Q: The target is a putative transcriptional regulator from Actinomycetes, possibly a single domain of it: MHQRVNKLGPLEAVVMEHLWARNRPTAVRDVLDELAHDRGLAYTTVMTVMDNLHRKGLLQRKRVGRAYHYYPAQSRDEHTAVLMGEVLADTADRANALLHFVEQMPTEELDRLRAALDRRDLGRSQHE

The starting binder is a nanobody, numbered sequentially along its chain: EVQLVESGGGLVQAGGSLRLSCVASGIRLEYRSLAWYRQPPGNERDWVATIFGRRIRYADSVKGRFTVSRDNAKNTLYLQMNSLEPEDTATYYCWDLLDAIWGQGTLVTVSS

This is the structural model for those sequences.
Amino acid sequence: MHQRVNKLGPLEAVVMEHLWARNRPTAVRDVLDELAHDRGLAYTTVMTVMDNLHRKGLLQRKRVGRAYHYYPAQSRDEHTAVLMGEVLADTADRANALLHFVEQMPTEELDRLRAALDRRDLGRSQHE
Amino acid sequence: EVQLVESGGGLVQAGGSLRLSCVASGIRLEYRSLAWYRQPPGNERDWVATIFGRRIRYADSVKGRFTVSRDNAKNTLYLQMNSLEPEDTATYYCWDLLDAIWGQGTLVTVSS
């Protein structure tokens, strides 16, 4: 059985992208108001999608007053990194596959990546 | 089919320790973003910790008391809980981000 790499439907993706860009806990009404100009969405549709994303563990929520406010469980970059990891899970030589990917990068992006890796090259454990 | 099964919960006195296990099937844990969440009675699920590769992040409320580890040979994720407090009482869940799969949970009760 192959694992799906992307499990988001179209509207789920729109909501996730919106919440990642907003970068703070957001009520369903605020998501609806901010998306309504672009998509003609009903409140109950947005509420259902956000509840589904919460049940899937892609959104967390907390109570603020009488309403739940929702926020992503992981940053957009963290989510992307998980998807990349799944693509690489079946690769016999991940380091070599990554080298082929990195060879396609514009030089400026590669330089930034190299600098970021150098800042972490001491082999330290990652902690919060 | 992907399954996550938590175990190791129970009743423990405040100040005590407990180790939870999450055994996975259908996936290789070393390639996944995995998390522990907990749901106190009558409350929402709260994030506890996340492991992806070599990176582990903890909620502020558990830092220094809880430790996540992984045994890839046994395909098992662990949560070592030390210096337990009554507010740690909850059902603890293991979660896999990519498939959005939860385990059934294991109850931890910390008595004063």
């Amino acid at each position: 059985m192959h694992q799906r790499v992307n499990k988001l439907g179209p509207l789920e993706a729109v909501v996730m992208e919106h919440l990642w860009a907003r970068n703070r806990p957001t009520a369903v009404r605020d998501v609806l108001d901010e998306l309504a100009h672009d998509r003609g969405l009903a409140y109950t549709t947005v509420m259902t999608v956000m509840d589904n994303l919460h049940r899937k563990g892609l959104l967390q929520r907390k109570r603020v007053g009488r309403a739940y406010h929702y926020y992503p469980a992981q940053s957009r970059d963290e989510h992307t990194a998980v998807l990349m990891g799944e693509v690489l899970a079946d690769t016999a030589d991940r380091a070599n596959a990554l080298l082929h990917f990195v060879e396609q990068m514009p030089t400026e992006e590669l330089d930034r990546l190299r600098a970021a890796l150098d800042r972490r090259d001491l082999g330290r454990s990652q902690h919060e | 089919e992907v399954q996550l099964v938590e175990s190791g919960g129970g009743l423990v006195q405040a100040g005590g320790s407990l180790r939870l296990s999450c055994v996975a099937s259908g996936i290789r844990l070393e390639y996944r973003s995995l998390a522990w969440y907990r749901q106190p009675p009558g409350n929402e699920r709260d994030w506890v910790a996340t492991i992806f590769g070599r990176r582990i992040r903890y909620a502020d409320s558990v830092k220094g008391r809880f430790t996540v580890s992984r045994d890839n040979a046994k395909n098992t994720l662990y949560l070592q809980m030390n210096s337990l407090e009554p507010e740690d009482t909850a059902t603890y869940y293991c979660w896999d981000l990519l498939d959005a799969i939860w385990g059934q949970g294991t109850l931890v009760t910390v008595s004063s």

A: Every structure and outcome here is a computed prediction, untested by experiment.

Q: The first substitution is I27D in the binder's CDR1. The starting design has no reliable pose, so I27 has no assignable contacts. What is the verdict?

A: Beneficial, by prediction, and it becomes the current lead. D27 makes no consistent contact with the target, so contacts do not explain the gain.

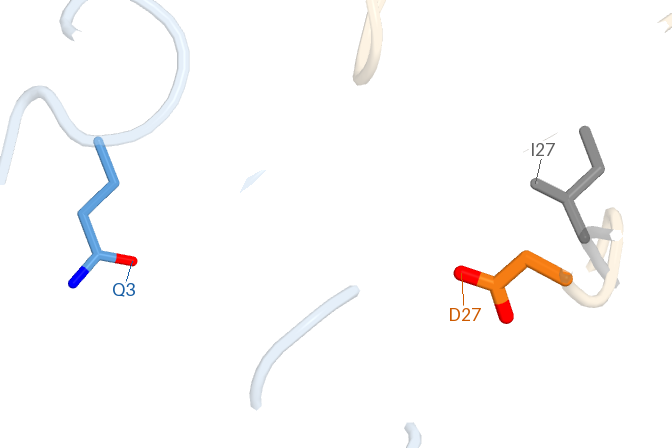
I27D near target Q3, with the old side chain in gray, the new one in orange and target residues in blue. Dashes in these pictures mark polar contacts in a single prediction; a bond that most other predictions lack is treated as absent in the text.

Q: D99 in CDR3 only grazes target R4. Does D99S weaken or strengthen the association?

A: It is predicted to weaken it greatly, leaving no reliable pose. Serine removes a negative charge beside an arginine, an attraction that may matter even with little direct contact.

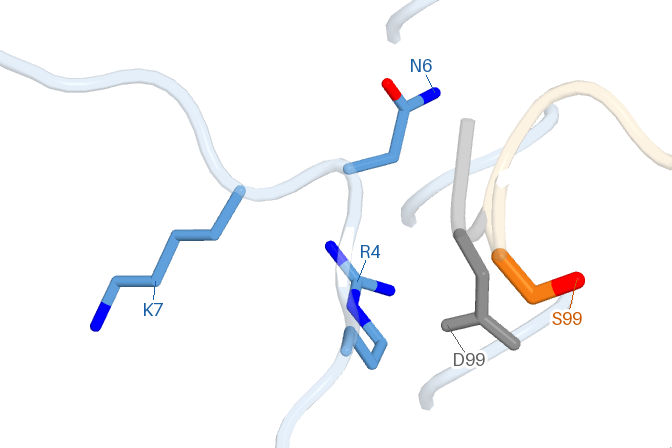
D99S with target R4, N6 and K7.

Q: L97 in CDR3 rests against target Q74, H79 and V82. Would L97I give a stronger or weaker binder?

A: Much weaker, as modelled, with no dependable placement. Isoleucine is equally hydrophobic but branches nearer the backbone, which may fit this site poorly.

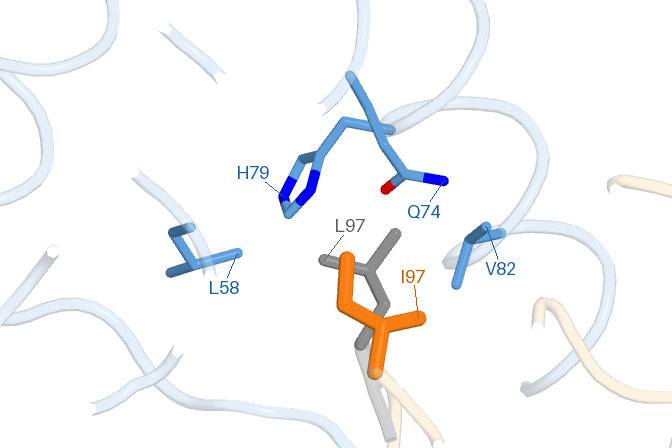
L97I with target L58, Q74, H79 and V82.

Q: R55 in CDR2 has no consistent partner on the target. Does R55G make the binder less effective?

A: Yes, far less in the prediction, and the pose becomes uncertain. No lost contact explains it, though glycine removes a positive charge and may loosen the loop.

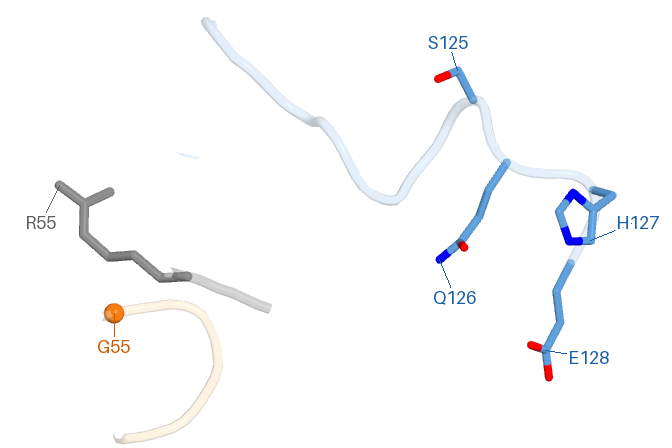
R55G with target S125, Q126, H127 and E128.

Q: Y31 in CDR1 lies against target G85, A89 and R94 and hydrogen bonds to R94. How does Y31N affect recognition?

A: Predicted recognition suffers badly, with no clear docking position. Asparagine can hydrogen bond, but probably lacks the reach and broad face that let tyrosine cover this patch.

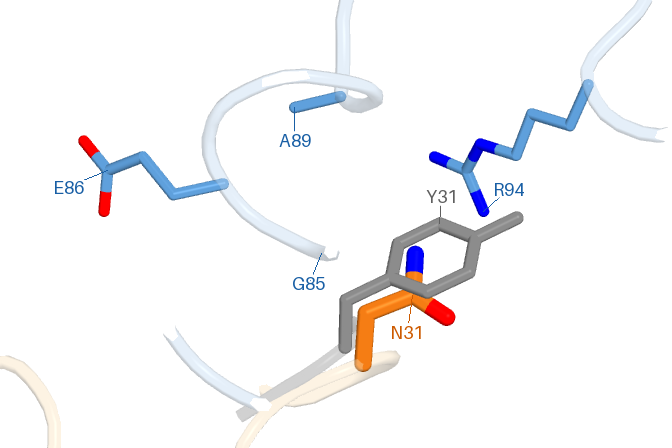
Y31N with target G85, E86, A89 and R94.

Q: Back at binder L97, which touches target Q74, H79 and V82, what is the verdict on L97Y?

A: Computed to be beneficial, so it joins I27D in the current lead. Tyrosine keeps those contacts, reaches target L58 and hydrogen bonds to H79. Binder D99 now leans on target R4, while binder W95 leaves target L58. The ring probably fills the site better, with its hydroxyl anchoring it.

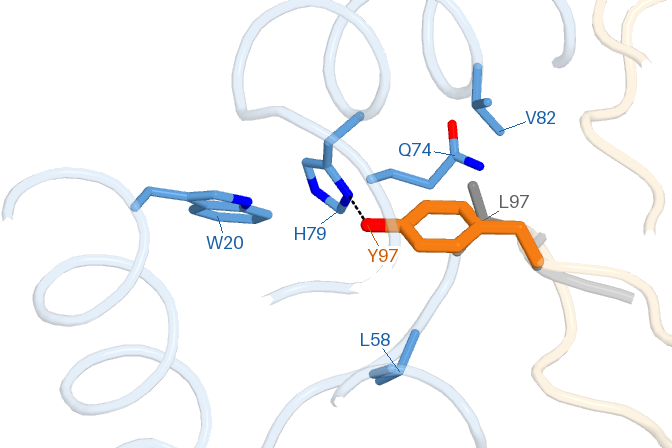
L97Y with target W20, L58, Q74, H79 and V82.

Q: I56 in CDR2 brushes the target's tail at Q126, H127 and E128. Does I56H strengthen or weaken the association?

A: Neither, according to the prediction, and it is not kept. Histidine finds no lasting partner, suggesting that those glancing contacts contribute little.

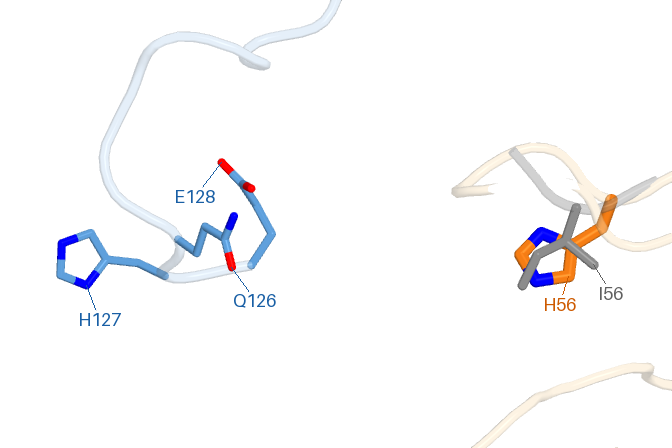
I56H with target Q126, H127 and E128.

Q: L98 in CDR3 sits against target V82 and E86. Would L98H bind more strongly or more weakly?

A: Far more weakly, by prediction. Histidine keeps both contacts and adds a hydrogen bond to E86, but binder D99 loses a salt bridge to target R4. The new bond probably cannot repay that loss and the cost of a polar ring against valine.

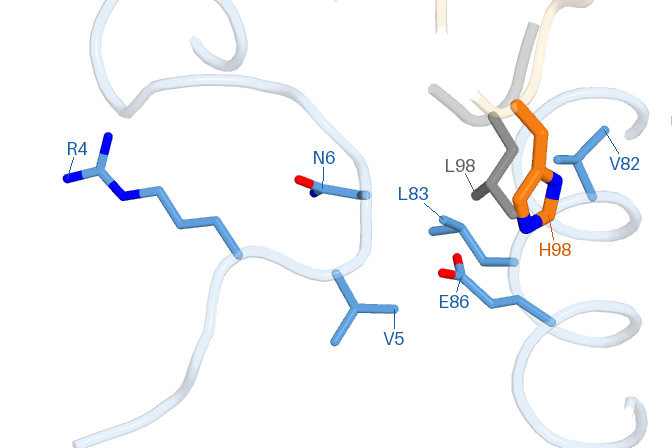
L98H with target R4, V5, V82, L83 and E86.

Q: A100 in CDR3 touches target K56. Does A100Q leave the binder less effective?

A: No, it is modelled as more effective and enters the current lead. Glutamine hydrogen bonds to the backbone of target Q3 and R4 and packs against V5 and L58, plausibly securing the target's N-terminal segment.

The wider interface shifts too. Binder Y37 and R57 gain hydrogen bonds to the backbone of target G57 and A73 respectively, and binder W47 meets target Q60. Binder E44 lets go of target Y68, and D99 stops packing against target R4.

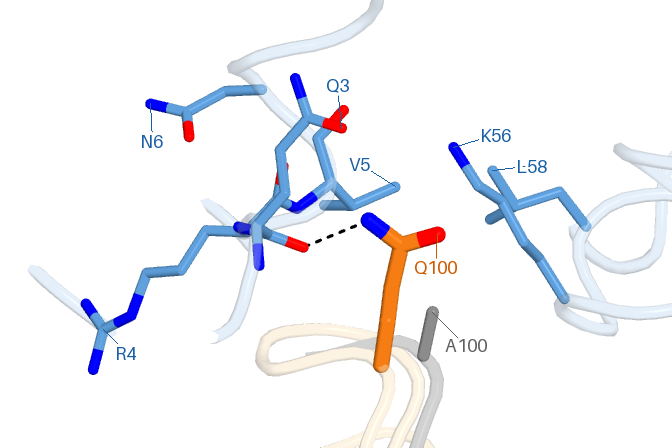
A100Q with target Q3, R4, V5, K56 and L58.

Q: Binder L98 now touches target R4, V82 and E86, and its backbone hydrogen bonds with that of V5. What does L98F do to recognition?

A: Predicted recognition is essentially unchanged, so leucine stays. Phenylalanine keeps those interactions and adds packing with target V5 and L83. Binder R32 moves from the like-charged target R4 into a salt bridge with E86, but binder D27 also nears E86, and binder R57 loses its salt bridge to target E78. The gains and losses may cancel.

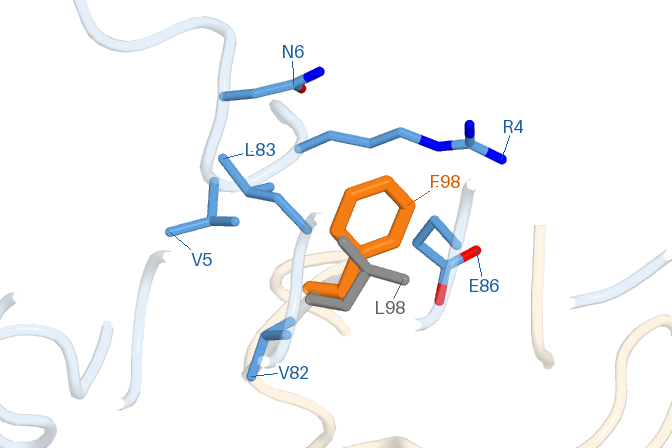
L98F with target R4, V5, V82, L83 and E86.

Q: Binder Y97 contacts target V5, L58, Q74, H79 and V82, with a hydrogen bond to H79. What is the verdict on Y97T?

A: Strongly detrimental in the prediction, which yields no trustworthy pose. Threonine has a hydroxyl, but is probably too short to reach H79 or fill the site.

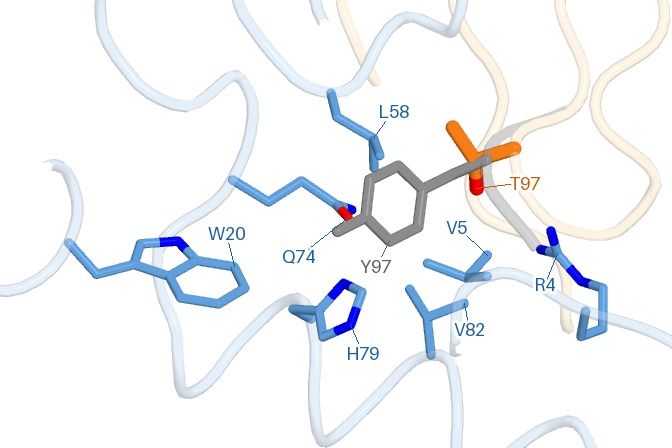
Y97T with target V5, L58, Q74, H79 and V82.

Q: Y97L puts the original leucine back among those same target residues. Does that weaken or strengthen the association?

A: It is expected to weaken it sharply, and no reliable pose remains. Leucine did support a pose before A100Q, so the present arrangement may depend more on tyrosine's ring and hydrogen bond.

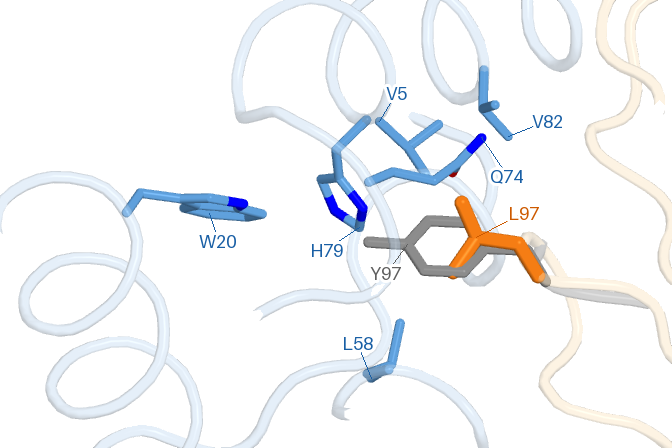
Y97L with target V5, L58, Q74, H79 and V82.

Q: In the current lead, binder R55 forms a salt bridge with target E78. Would R55K be stronger or weaker?

A: Neither; predicted binding is comparable, and arginine stays. Lysine keeps the salt bridge. Set beside the glycine result, this suggests that either long, positive side chain will serve.

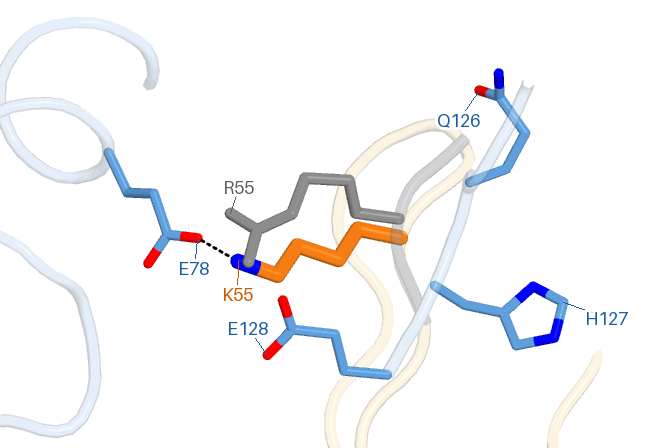
R55K with target E78, Q126, H127 and E128.

Q: Y97F removes only the hydroxyl from the binder tyrosine that bonds to target H79. Is the binder less effective?

A: Yes, far less, as computed. The ring now touches only target A73 and Q74. Binder Y31 loses target G85, binder L98 loses target R4, and binder W95 loses its hydrogen bond to the target's K56 backbone. The hydroxyl seems to position the ring and, through it, much of the interface.

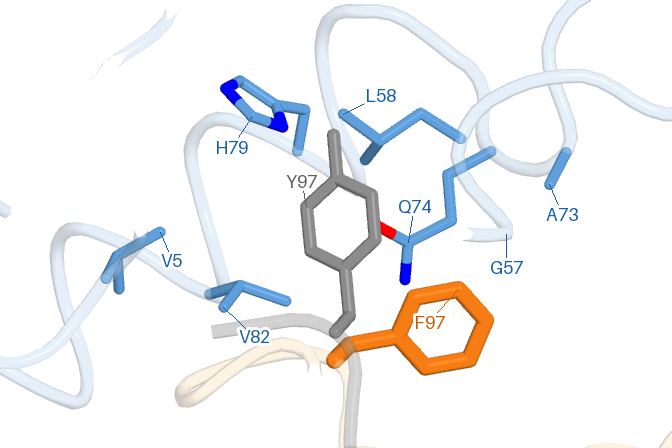
Y97F with target V5, L58, A73, Q74, H79 and V82.

Q: F52 in CDR2 lies on target E78, A81 and V82. How does recognition respond to F52T?

A: It is predicted to suffer heavily. Threonine merely skims target Q74, although binder R54 picks up target S125. A small polar residue probably cannot cover the largely nonpolar helix surface that the ring does.

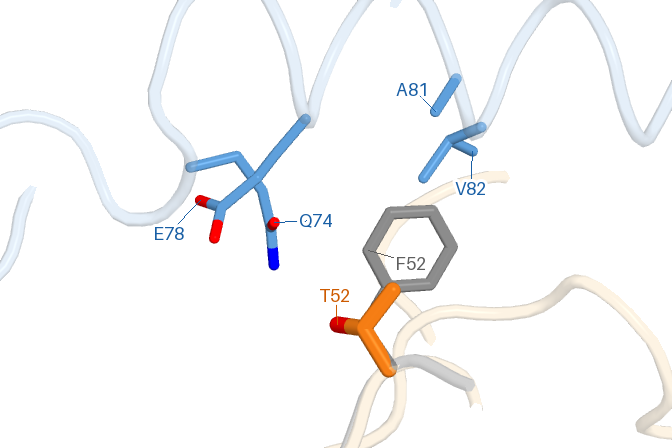
F52T with target Q74, E78, A81 and V82.

Q: R57 in CDR2 hydrogen bonds to the backbone of target A73 and forms a salt bridge with E78. What is the verdict on R57L?

A: Highly detrimental, by prediction, with no settled pose. Leucine's side chain can make neither interaction, which is the likely cause.

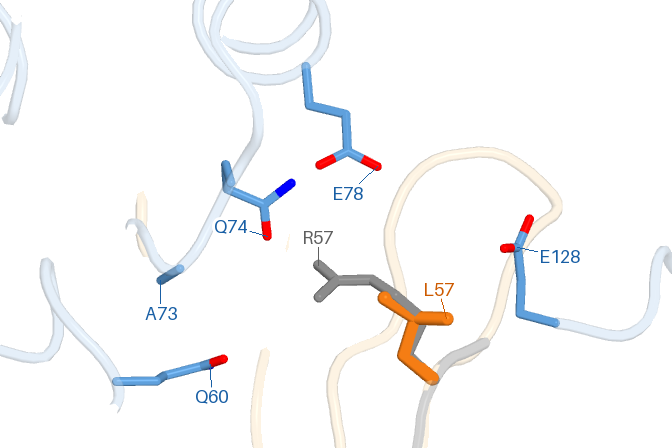
R57L laid onto the earlier design's pose, with target Q60, A73, Q74 and E78.

Q: Y97E replaces the binder ring lying among target V5, L58, Q74, H79 and V82. Does it strengthen or weaken the association?

A: The modelled association is much weaker and has no dependable geometry. Glutamate could in principle bond to histidine, but it would put a charge among nonpolar residues and give up the ring's packing.

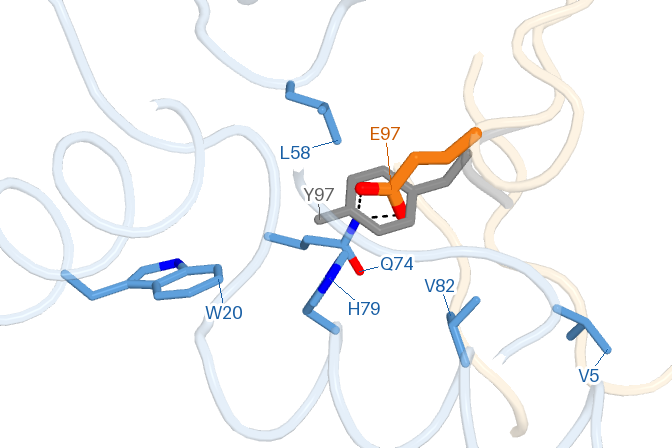
Y97E with target V5, L58, Q74, H79 and V82.

Q: Binder Q100 hydrogen bonds to the backbone of target Q3 and R4 and touches V5 and L58. Would Q100W make a stronger or weaker binder?

A: A far weaker one is predicted. Tryptophan packs against target N6, L8, K56 and L58 but loses the backbone bonds. Binder Y37 trades its bond to target G57 for packing on Q60, and binder E44 engages target R61 and Y68. Binder Y31 and W47 lose target G85 and Q60 respectively. The bulky ring may push the binder into a poorer fit.

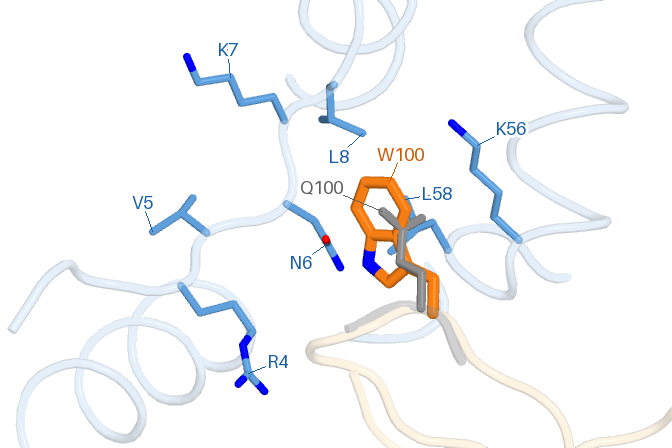
Q100W with target R4, V5, N6, L8, K56 and L58.

Q: Binder I56 has no lasting target contact in the current lead. Does I56L make the binder less effective?

A: No, more effective in the prediction, and it is carried forward. Leucine has no lasting contact either. Binder D46 gains packing with target R61, while binder R57 loses its salt bridge to target E78. These changes do not clearly explain the gain, which may be indirect.

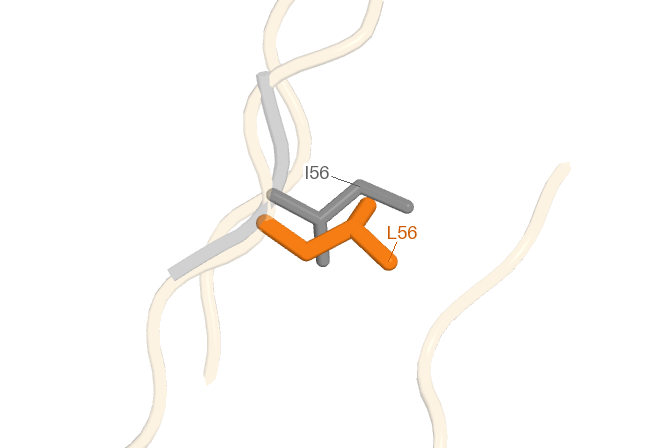
I56L, with no target residue close enough to be drawn.

Q: Which design is best overall?

A: The one carrying I27D+I56L+L97Y+A100Q. It is predicted to bind far better than the start, with a confidently modelled interface: EVQLVESGGGLVQAGGSLRLSCVASGDRLEYRSLAWYRQPPGNERDWVATIFGRRLRYADSVKGRFTVSRDNAKNTLYLQMNSLEPEDTATYYCWDYLDQIWGQGTLVTVSS

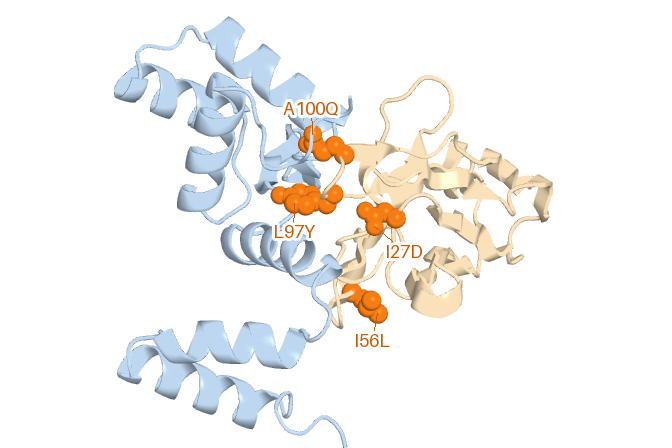
The whole final complex, with the target in pale blue, the binder in pale orange and side chains that differ from the start as orange spheres.

Q: What does this target want from a binder?

A: The predictions favor a CDR3 built around tyrosine at 97, whose ring packs among target V5, L58, Q74 and V82 and whose hydroxyl bonds to H79. Beside it, they favor a hydrophobic leucine or phenylalanine at 98, aspartate at 99 facing target R4, and glutamine at 100 bonding to the target's N-terminal backbone.

Around that core, they favor aromatic rings at binder 31, against target G85 and R94, and at 52, against target E78, A81 and V82. Binder 55 suits arginine or lysine opposite target E78, and 57 suits an arginine that hydrogen bonds to target A73 and Q74. Binder D27 and L56 help without consistent contacts. Binder W95 and framework residues Y37, E44, D46, W47 and W102 also meet the target between K56 and R61, though no variant tests them.

The predictions argue against shrinking the aromatic residues, dropping the hydroxyl at 97, removing the charges at 55, 57 or 99, and placing histidine at 98 or tryptophan at 100. An added contact is no guarantee of better predicted binding when neighbouring interactions are lost with it.